The target is a chemoreceptor zinc-binding domain-containing protein from Aquitalea.

Target sequence (its residues carry no prefix): MNLEDALLLHFEMKLELRMAMLEGRKLDCAQIADACSCELGRWLQEEGRTNCAQYAAYLQLVENHRQFHLEAARVAELINQGQFDAASEALAVGPSRYSQLSSAVGSGIAELRKRLFQQFSH

Starting antibody Fv (heavy chain H: and light chain L:, each numbered sequentially): VH: EVQLVESGGGLVQPGGSLRLSCAASGFTVKYRWMNWVRQAPGKGLEWVGEIRSKFAGGTTHYAESVKGRFTISRDDSKNSLYLQMNSLKTEDTAVYYCARMLWGMDSEFGGFGLFDPWGQGTTVTVSS VL: DIVMTQTPLSLSVTPGQPASISCKSSQSLLFPDGGNFLNWVLQKPGQSPQRLIYEASNRASGVPDRFSGSGSGTDFTLKISRVEAEDVGVYYCMQDLKGYTFGQGTKLEIK

Computed backbone of the complex, before any changes:
Amino acid sequence: MNLEDALLLHFEMKLELRMAMLEGRKLDCAQIADACSCELGRWLQEEGRTNCAQYAAYLQLVENHRQFHLEAARVAELINQGQFDAASEALAVGPSRYSQLSSAVGSGIAELRKRLFQQFSH
Amino acid sequence: EVQLVESGGGLVQPGGSLRLSCAASGFTVKYRWMNWVRQAPGKGLEWVGEIRSKFAGGTTHYAESVKGRFTISRDDSKNSLYLQMNSLKTEDTAVYYCARMLWGMDSEFGGFGLFDPWGQGTTVTVSS
Amino acid sequence: DIVMTQTPLSLSVTPGQPASISCKSSQSLLFPDGGNFLNWVLQKPGQSPQRLIYEASNRASGVPDRFSGSGSGTDFTLKISRVEAEDVGVYYCMQDLKGYTFGQGTKLEIK
């Protein structure tokens, strides 16, 4: 997986949470909570660790990514309980913890992509 | 550069079959929601169907007008999307576009349904 | 099925003048998170369709700020503050709440 694909997959989580509410589907909260089971999480533990562990941005991304999955799982639990108003508020653009963590992860991926390009271009 | 290229269009008789291909470059098809949209001559755009990302379970969904006759599939090794069209009717005559569901940095609000890029289209003519 | 109705179906505009296109849906497109499942697409002559506006009011990357979208629920509007020659084409609204449905299209021409 390249980091451009990882960035795109990161933003898909909100789409899945919204679609689960629209379609009346239950979500696997334990799977969502497990940051290591997603493709970005595996990359961070393998290639990312080997090539980026020297960067503070890598350590920040690992922690923000873990927290993002925990917050996504909390929203998924609200959805599974039928608490759609609370879930929608938790996903609100701007001040919500979900949106702040999502932005931090997206920015972290973009920063690592930039650093890897510079590292291998010299 | 992100690009989609359709192929496989042509002339076919009613009741016939045709398979369209969509080759993607610059991104990985299995991680995206992909769509087919058609445009009959002189008419507007009509959604045909979707295939969702591997993360979303790879499920397919179709417009009522094509359900049961059309099948969308994906070949991850070729980074390609397919539309199998069976039991073709004259009203299926159209330019067929494949399109990628846009999200990511440009879709911070988690919205979808806006397609980018679109391919150039491939023409299917169903005629006696 | 959600029906999308555009008005007008055709516009002829003097360069530099504003244009406004209405889109109405048969059902509310407002989601409880405050987002509207409404998008605008442009198809220029001889070209494939292209992204214009998403979530009712957000310009896609590279779209000039003379384009603006507004509205919520069932009533939406696309405005071009000053029409330019490059704006010619067919404008579609599209809902993505339940499947995908395009409006009939509004053809914009220069007088």

All structures and effects described here come from computation, and none has been measured in an experiment.

Q: With the starting design as the template, what does H:S53H/H:G110Y do?

A: Predicted affinity decreases. In the template, H:Ser53 hydrogen-bonds to target Glu12, while H:Gly110 has no lasting contact. The variant cannot be placed reliably on the target, so a lost hydrogen bond and crowding by the larger side chains are only possible explanations. The template stays.

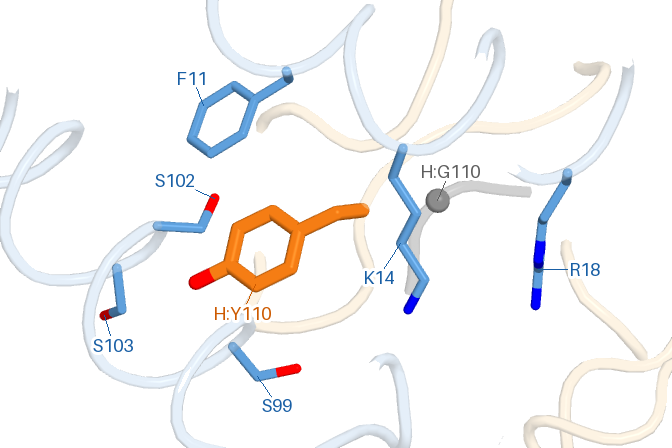
H:G110Y with target Phe11, Lys14 and Arg18, showing the old residue in gray, the new one in orange and the target's in blue. Each close-up shows one of several predicted models, with close polar atoms joined by dashes; the discussion ignores those that don't recur across predictions.

Q: How does L:F31E fare?

A: Its predicted affinity is far lower, and it is dropped. L:Phe31 rests against target Arg18, Met21 and Leu22. The variant's binding geometry is uncertain, but a charged carboxylate probably suits this largely hydrophobic patch poorly, even with an arginine nearby.

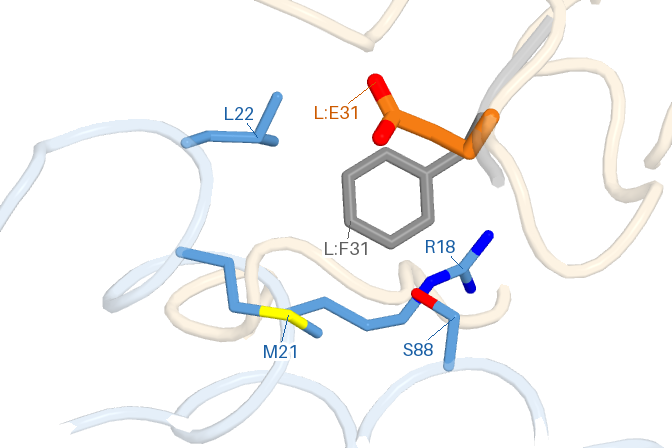
L:F31E, laid onto the template's pose, with target Arg18, Met21, Leu22 and Ser88.

Q: What happens with H:F109L/L:E55S?

A: The pair is predicted to destabilize the complex and is not kept. H:Phe109 touches target Val93 and hydrogen-bonds through its backbone to Arg18, which also forms a salt bridge with L:Glu55. No dependable structure emerges for the variant. Serine cannot supply the charge and leucine offers less surface than the ring, so either could contribute.

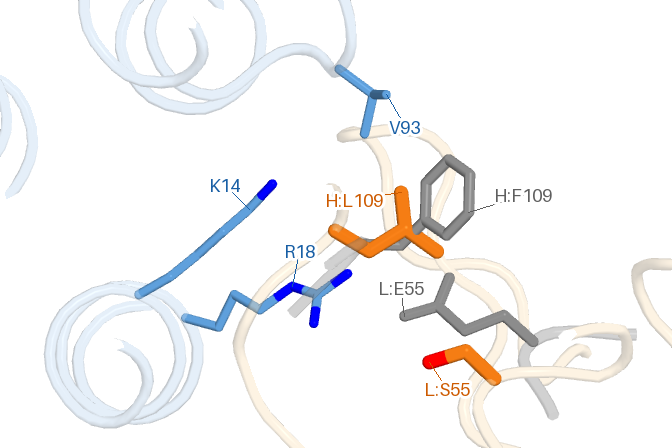
H:F109L/L:E55S with target Lys14, Arg18 and Val93.

Q: What is the effect of H:W33K/H:R52E?

A: Predicted affinity decreases sharply, leaving the template unchanged. H:Trp33 hydrogen-bonds to target Glu12 and lies against Leu15, and H:Arg52 pairs with Glu23. The new contacts cannot be assigned with confidence. Plausibly, lysine covers the leucine poorly, while the charge reversal turns attraction to Glu23 into repulsion.

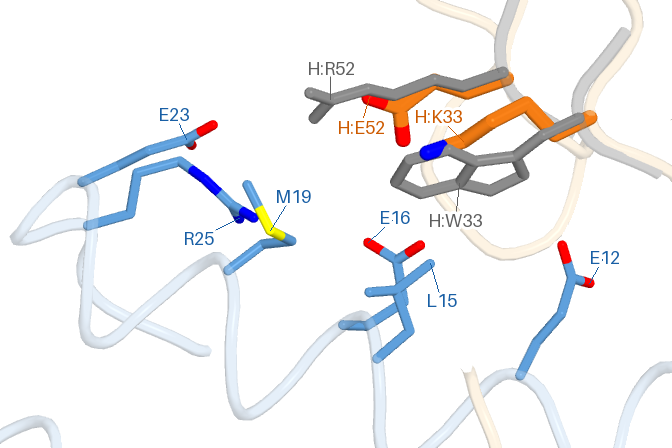
H:W33K/H:R52E with target Glu12, Leu15, Glu23 and Arg25.

Q: How does H:G104S/L:P32R compare with the template?

A: Its predicted affinity is far higher, and it becomes the template. Where L:Pro32 only grazes target Ser88, L:Arg32 lies against Phe84 and Ser88 and forms a salt bridge with Asp85. H:Gly104 brushes Phe11, and the serine has no steady partner. Elsewhere, H:Phe109 leaves Val93 and L:Phe31 leaves Arg18. The arginine's contacts offer a likely explanation, although the two substitutions' shares cannot be separated.

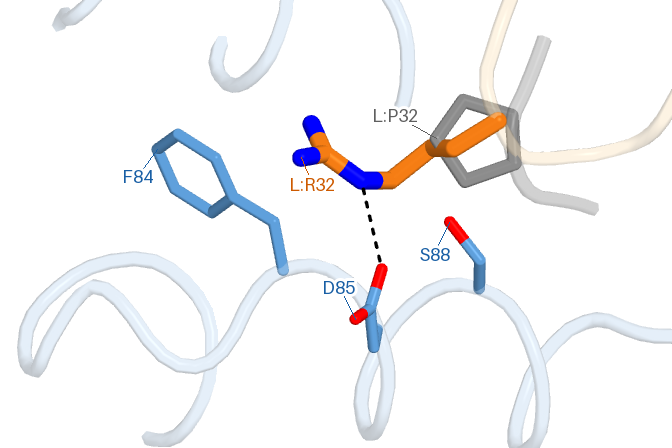
L:P32R with target Phe84, Asp85 and Ser88.

Q: What does L:F31I do to this template?

A: It is predicted to be very harmful and is discarded. L:Phe31 contacts target Met21 and Leu22, whereas isoleucine contacts Arg18 and Leu22. Hydrophobicity alone seems insufficient here: the shorter, branched side chain misses the methionine that the flat ring reaches.

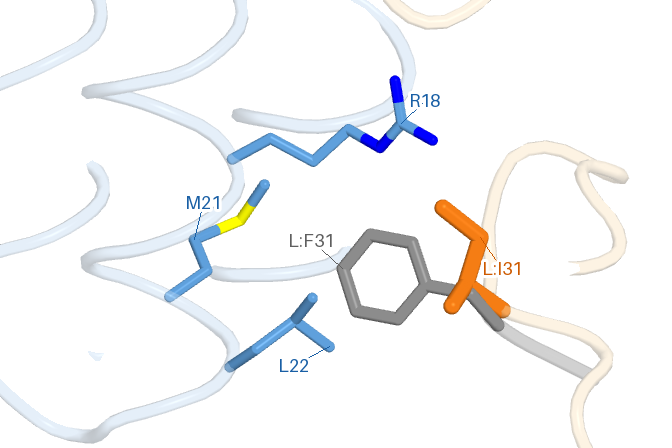
L:F31I with target Arg18, Met21 and Leu22.

Q: And H:Y31K/L:F31M?

A: Predicted affinity is much lower, so the template stands. H:Tyr31 packs against target Asp5, Leu9 and Glu39, and lysine trades that packing for salt bridges to the two acids. L:Met31, like isoleucine, touches Arg18 and Leu22 but misses target Met21. The new charge pairs apparently do not make up for removing the two aromatic rings.

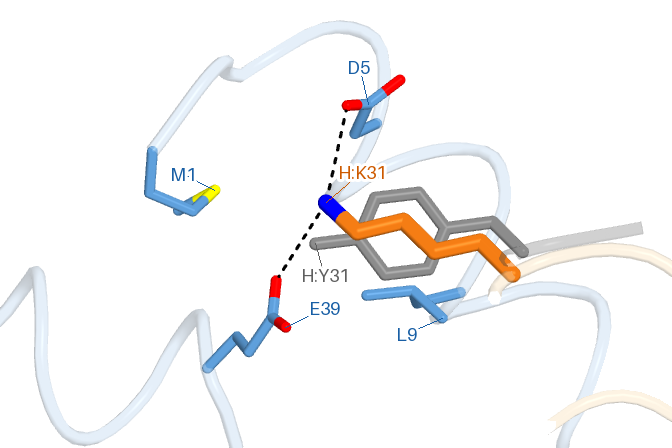
H:Y31K with target Met1, Asp5, Leu9 and Glu39.

Q: What follows from L:R32K?

A: Predicted affinity decreases, and arginine is retained. Lysine keeps the salt bridge to target Asp85 and the contact with Phe84 but loses Ser88, while L:Phe31 regains Arg18. This suggests that arginine's longer reach and broad guanidinium group add something beyond positive charge.

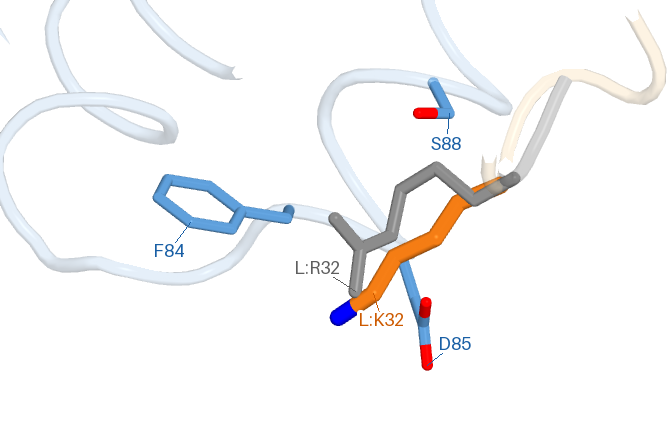
L:R32K with target Phe84, Asp85 and Ser88.

Q: How does the complex respond to L:F31W/L:R32V?

A: These substitutions are predicted to destabilize it, and neither is kept. Tryptophan preserves the contacts with target Met21 and Leu22, and H:Phe109 gains packing against Arg18. Valine, however, only skims Phe84, Asp85 and Ser88 and cannot form a salt bridge. Losing the arginine may explain the result, but tryptophan's own effect is unresolved.

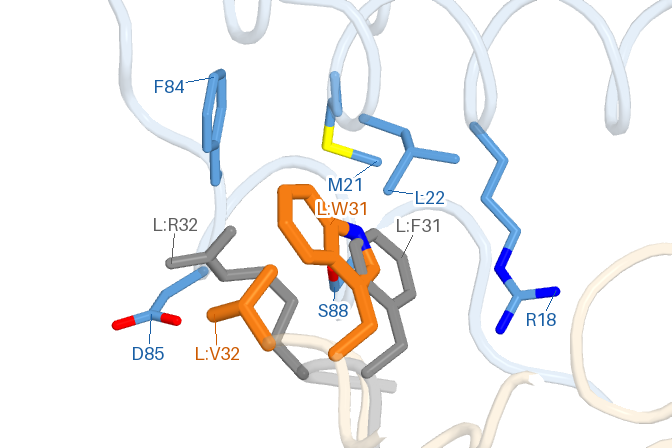
L:F31W/L:R32V with target Met21, Leu22, Phe84, Asp85 and Ser88.

Q: What about H:F55Y/H:M101S?

A: This variant has far lower predicted affinity and is set aside. H:Phe55 sits against target Glu12, whereas tyrosine sits against Leu9. H:Met101 reaches Leu15, but serine finds no stable partner, and H:Phe112 also loses Met19. Thinner hydrophobic cover over Leu15 and Met19 is one plausible cause, and the ring's change of partner is another.

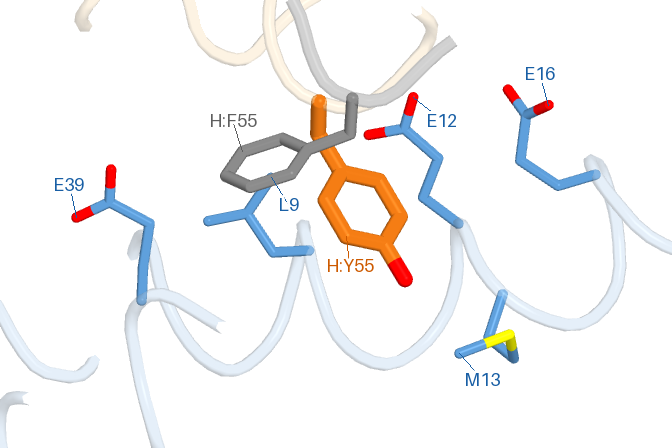
H:F55Y with target Leu9, Glu12, Met13 and Glu16.

Q: What is the outcome of H:L114G?

A: Predicted affinity increases, and the variant becomes the template. Neither leucine nor glycine makes a lasting contact with the target, so the contacts do not explain the gain. An indirect effect on the shape of CDR-H3 is possible.

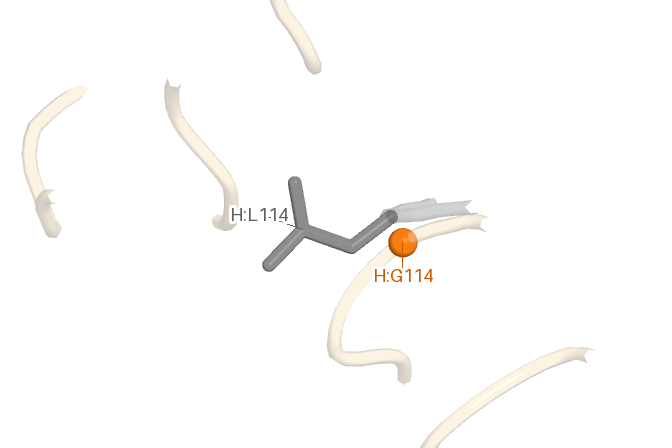
H:L114G, with no target residue near enough to be drawn.

Q: How does H:Y31R/H:G111D affect the complex?

A: It is predicted to destabilize the complex strongly and is not carried forward. H:Tyr31 packs against target Asp5, Leu9 and Glu39 and hydrogen-bonds to Glu39. Arginine keeps Leu9 and forms a salt bridge to Glu39, but gives up Asp5. H:Asp111 pairs with Arg18 where glycine only brushes Leu15 and Arg18, and H:Glu108 loses Val93. The added salt bridges may not repay the cost of lost packing and of stripping water from the charges.

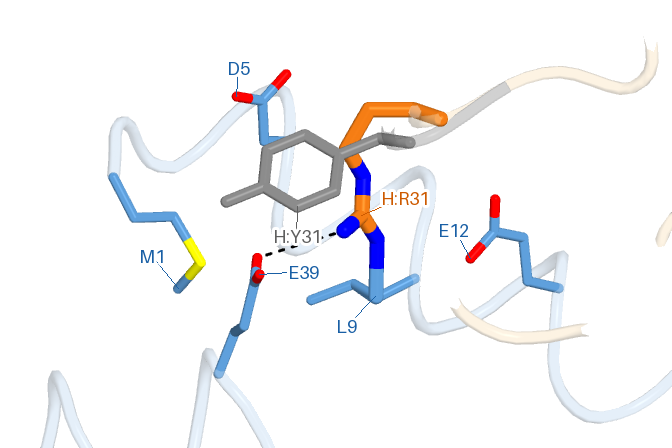
H:Y31R with target Asp5, Leu9, Glu12 and Glu39.

Q: What does H:F109H/H:F112Y bring?

A: A large decrease in predicted affinity, so the template remains. Histidine keeps the backbone hydrogen bond that H:Phe109 makes to target Lys14 in this template. H:Phe112 covers Leu15 and Met19, whereas tyrosine merely grazes Arg18. Elsewhere, H:Trp103 trades packing on Leu8 for Phe11, L:Glu55 gains a salt bridge to Arg18, H:Glu108 loses Val93 and L:Arg32 loses Ser88. The added hydroxyl may be unwelcome on the nonpolar patch, though histidine could share the blame.

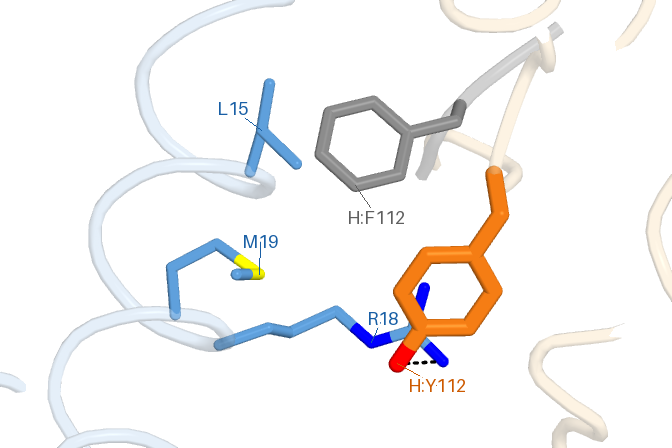
H:F112Y with target Leu15, Arg18 and Met19.

Q: Where does H:R32G/L:L97M stand against the template?

A: Its predicted affinity is higher, and both substitutions enter the template. Glycine gives up H:Arg32's contact with target Leu8, while methionine touches Leu22 as L:Leu97 does. H:Lys30 gains a salt bridge to Glu39, and H:Tyr31 exchanges Leu9 for Met1. On the other hand, H:Lys54 comes near the like-charged Arg42, H:Trp33 loses Met19 and H:Glu108 loses Val93. CDR-H1 may settle more favorably, but these mixed changes single out neither substitution.

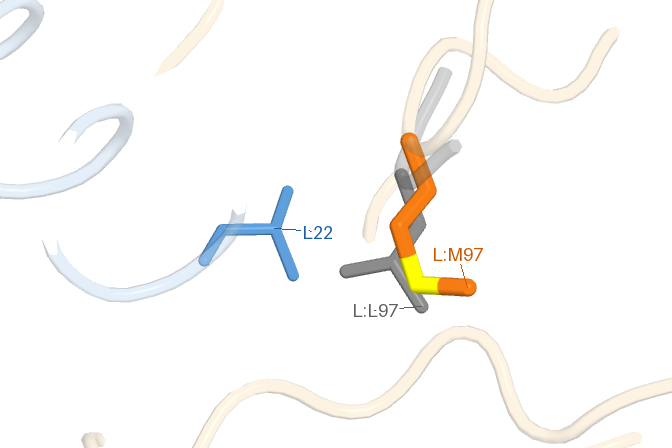
L:L97M with target Leu22.

Q: What results from H:W103K/H:G111Y?

A: The pair is predicted to be very harmful and is dropped. H:Trp103 hydrogen-bonds to the backbone of target Leu8 and packs against Leu8, Phe11, Glu12 and Leu15. Lysine loses both links to Leu8 and keeps the rest. H:Tyr111 finds no steady contact where glycine skims Leu15 and Arg18. The antibody also shifts: H:Phe27 meets Leu8 and L:Glu55 pairs with Arg18, while H:Lys54 leaves Glu39 and Arg42, and H:Met105 leaves Leu7. Removing the indole, replacing a flexible glycine, or both may unseat the loop.

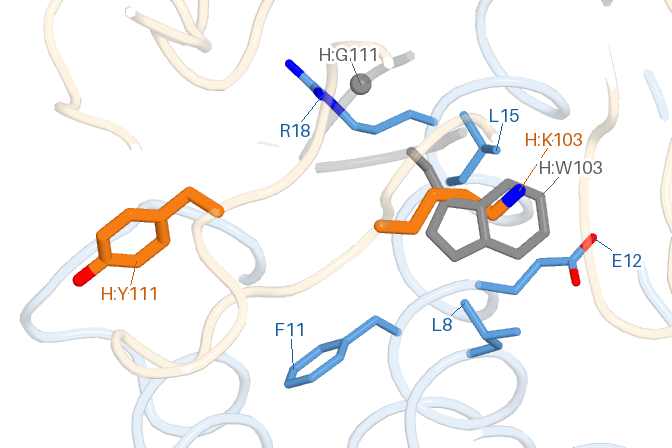
H:W103K/H:G111Y with target Leu8, Phe11, Glu12, Leu15 and Arg18.

The best design overall carries H:R32G/H:G104S/H:L114G/L:P32R/L:L97M, and its predicted affinity is far higher than that of the starting design.

Its sequence: VH: EVQLVESGGGLVQPGGSLRLSCAASGFTVKYGWMNWVRQAPGKGLEWVGEIRSKFAGGTTHYAESVKGRFTISRDDSKNSLYLQMNSLKTEDTAVYYCARMLWSMDSEFGGFGGFDPWGQGTTVTVSS VL: DIVMTQTPLSLSVTPGQPASISCKSSQSLLFRDGGNFLNWVLQKPGQSPQRLIYEASNRASGVPDRFSGSGSGTDFTLKISRVEAEDVGVYYCMQDMKGYTFGQGTKLEIK

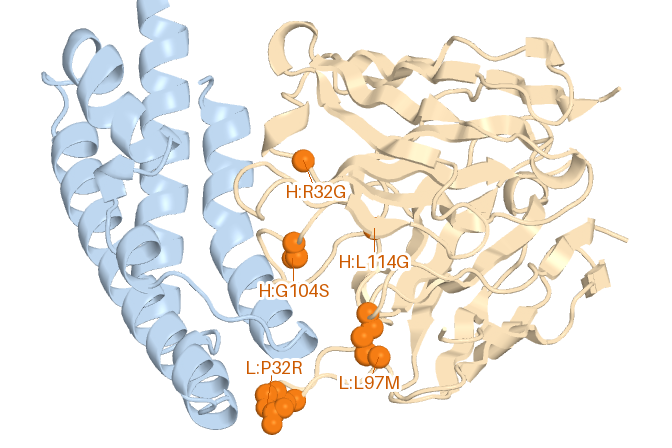
The whole final complex, with the target in pale blue, the antibody in pale orange and the side chains that differ from the start as orange spheres.

For this target, the predictions favor aromatic and other nonpolar side chains along the helix running from Leu7 to Leu22. H:Trp103 and H:Met105 cover Leu8 and Phe11, H:Phe55 lies over Glu12 and Met13, and H:Phe112 covers Leu15 and Met19. L:Phe31 reaches Met21 and shares Leu22 with L:Phe37 and L:Met97. Its ring has the most direct support, since single replacements by glutamate and isoleucine both greatly lower predicted affinity.

Around this core, the favored models place polar partners. H:Trp33 and H:Ser53 hydrogen-bond to Glu12, and H:Tyr31 to Glu39. Salt bridges join H:Lys30 and H:Lys54 to Glu39, H:Arg52 to Glu23, L:Asp33 to Arg18 and L:Arg32 to Asp85, where arginine is preferred over lysine. Without any steady target contact, H:Gly114 is also favored over leucine.

The predictions argue against trading interface rings for charged side chains, even when new salt bridges form. With less certainty, because these substitutions come in pairs, they also disfavor adding hydroxyls to H:Phe55 or H:Phe112, shortening H:Met101 to serine, and replacing H:Gly110 or H:Gly111.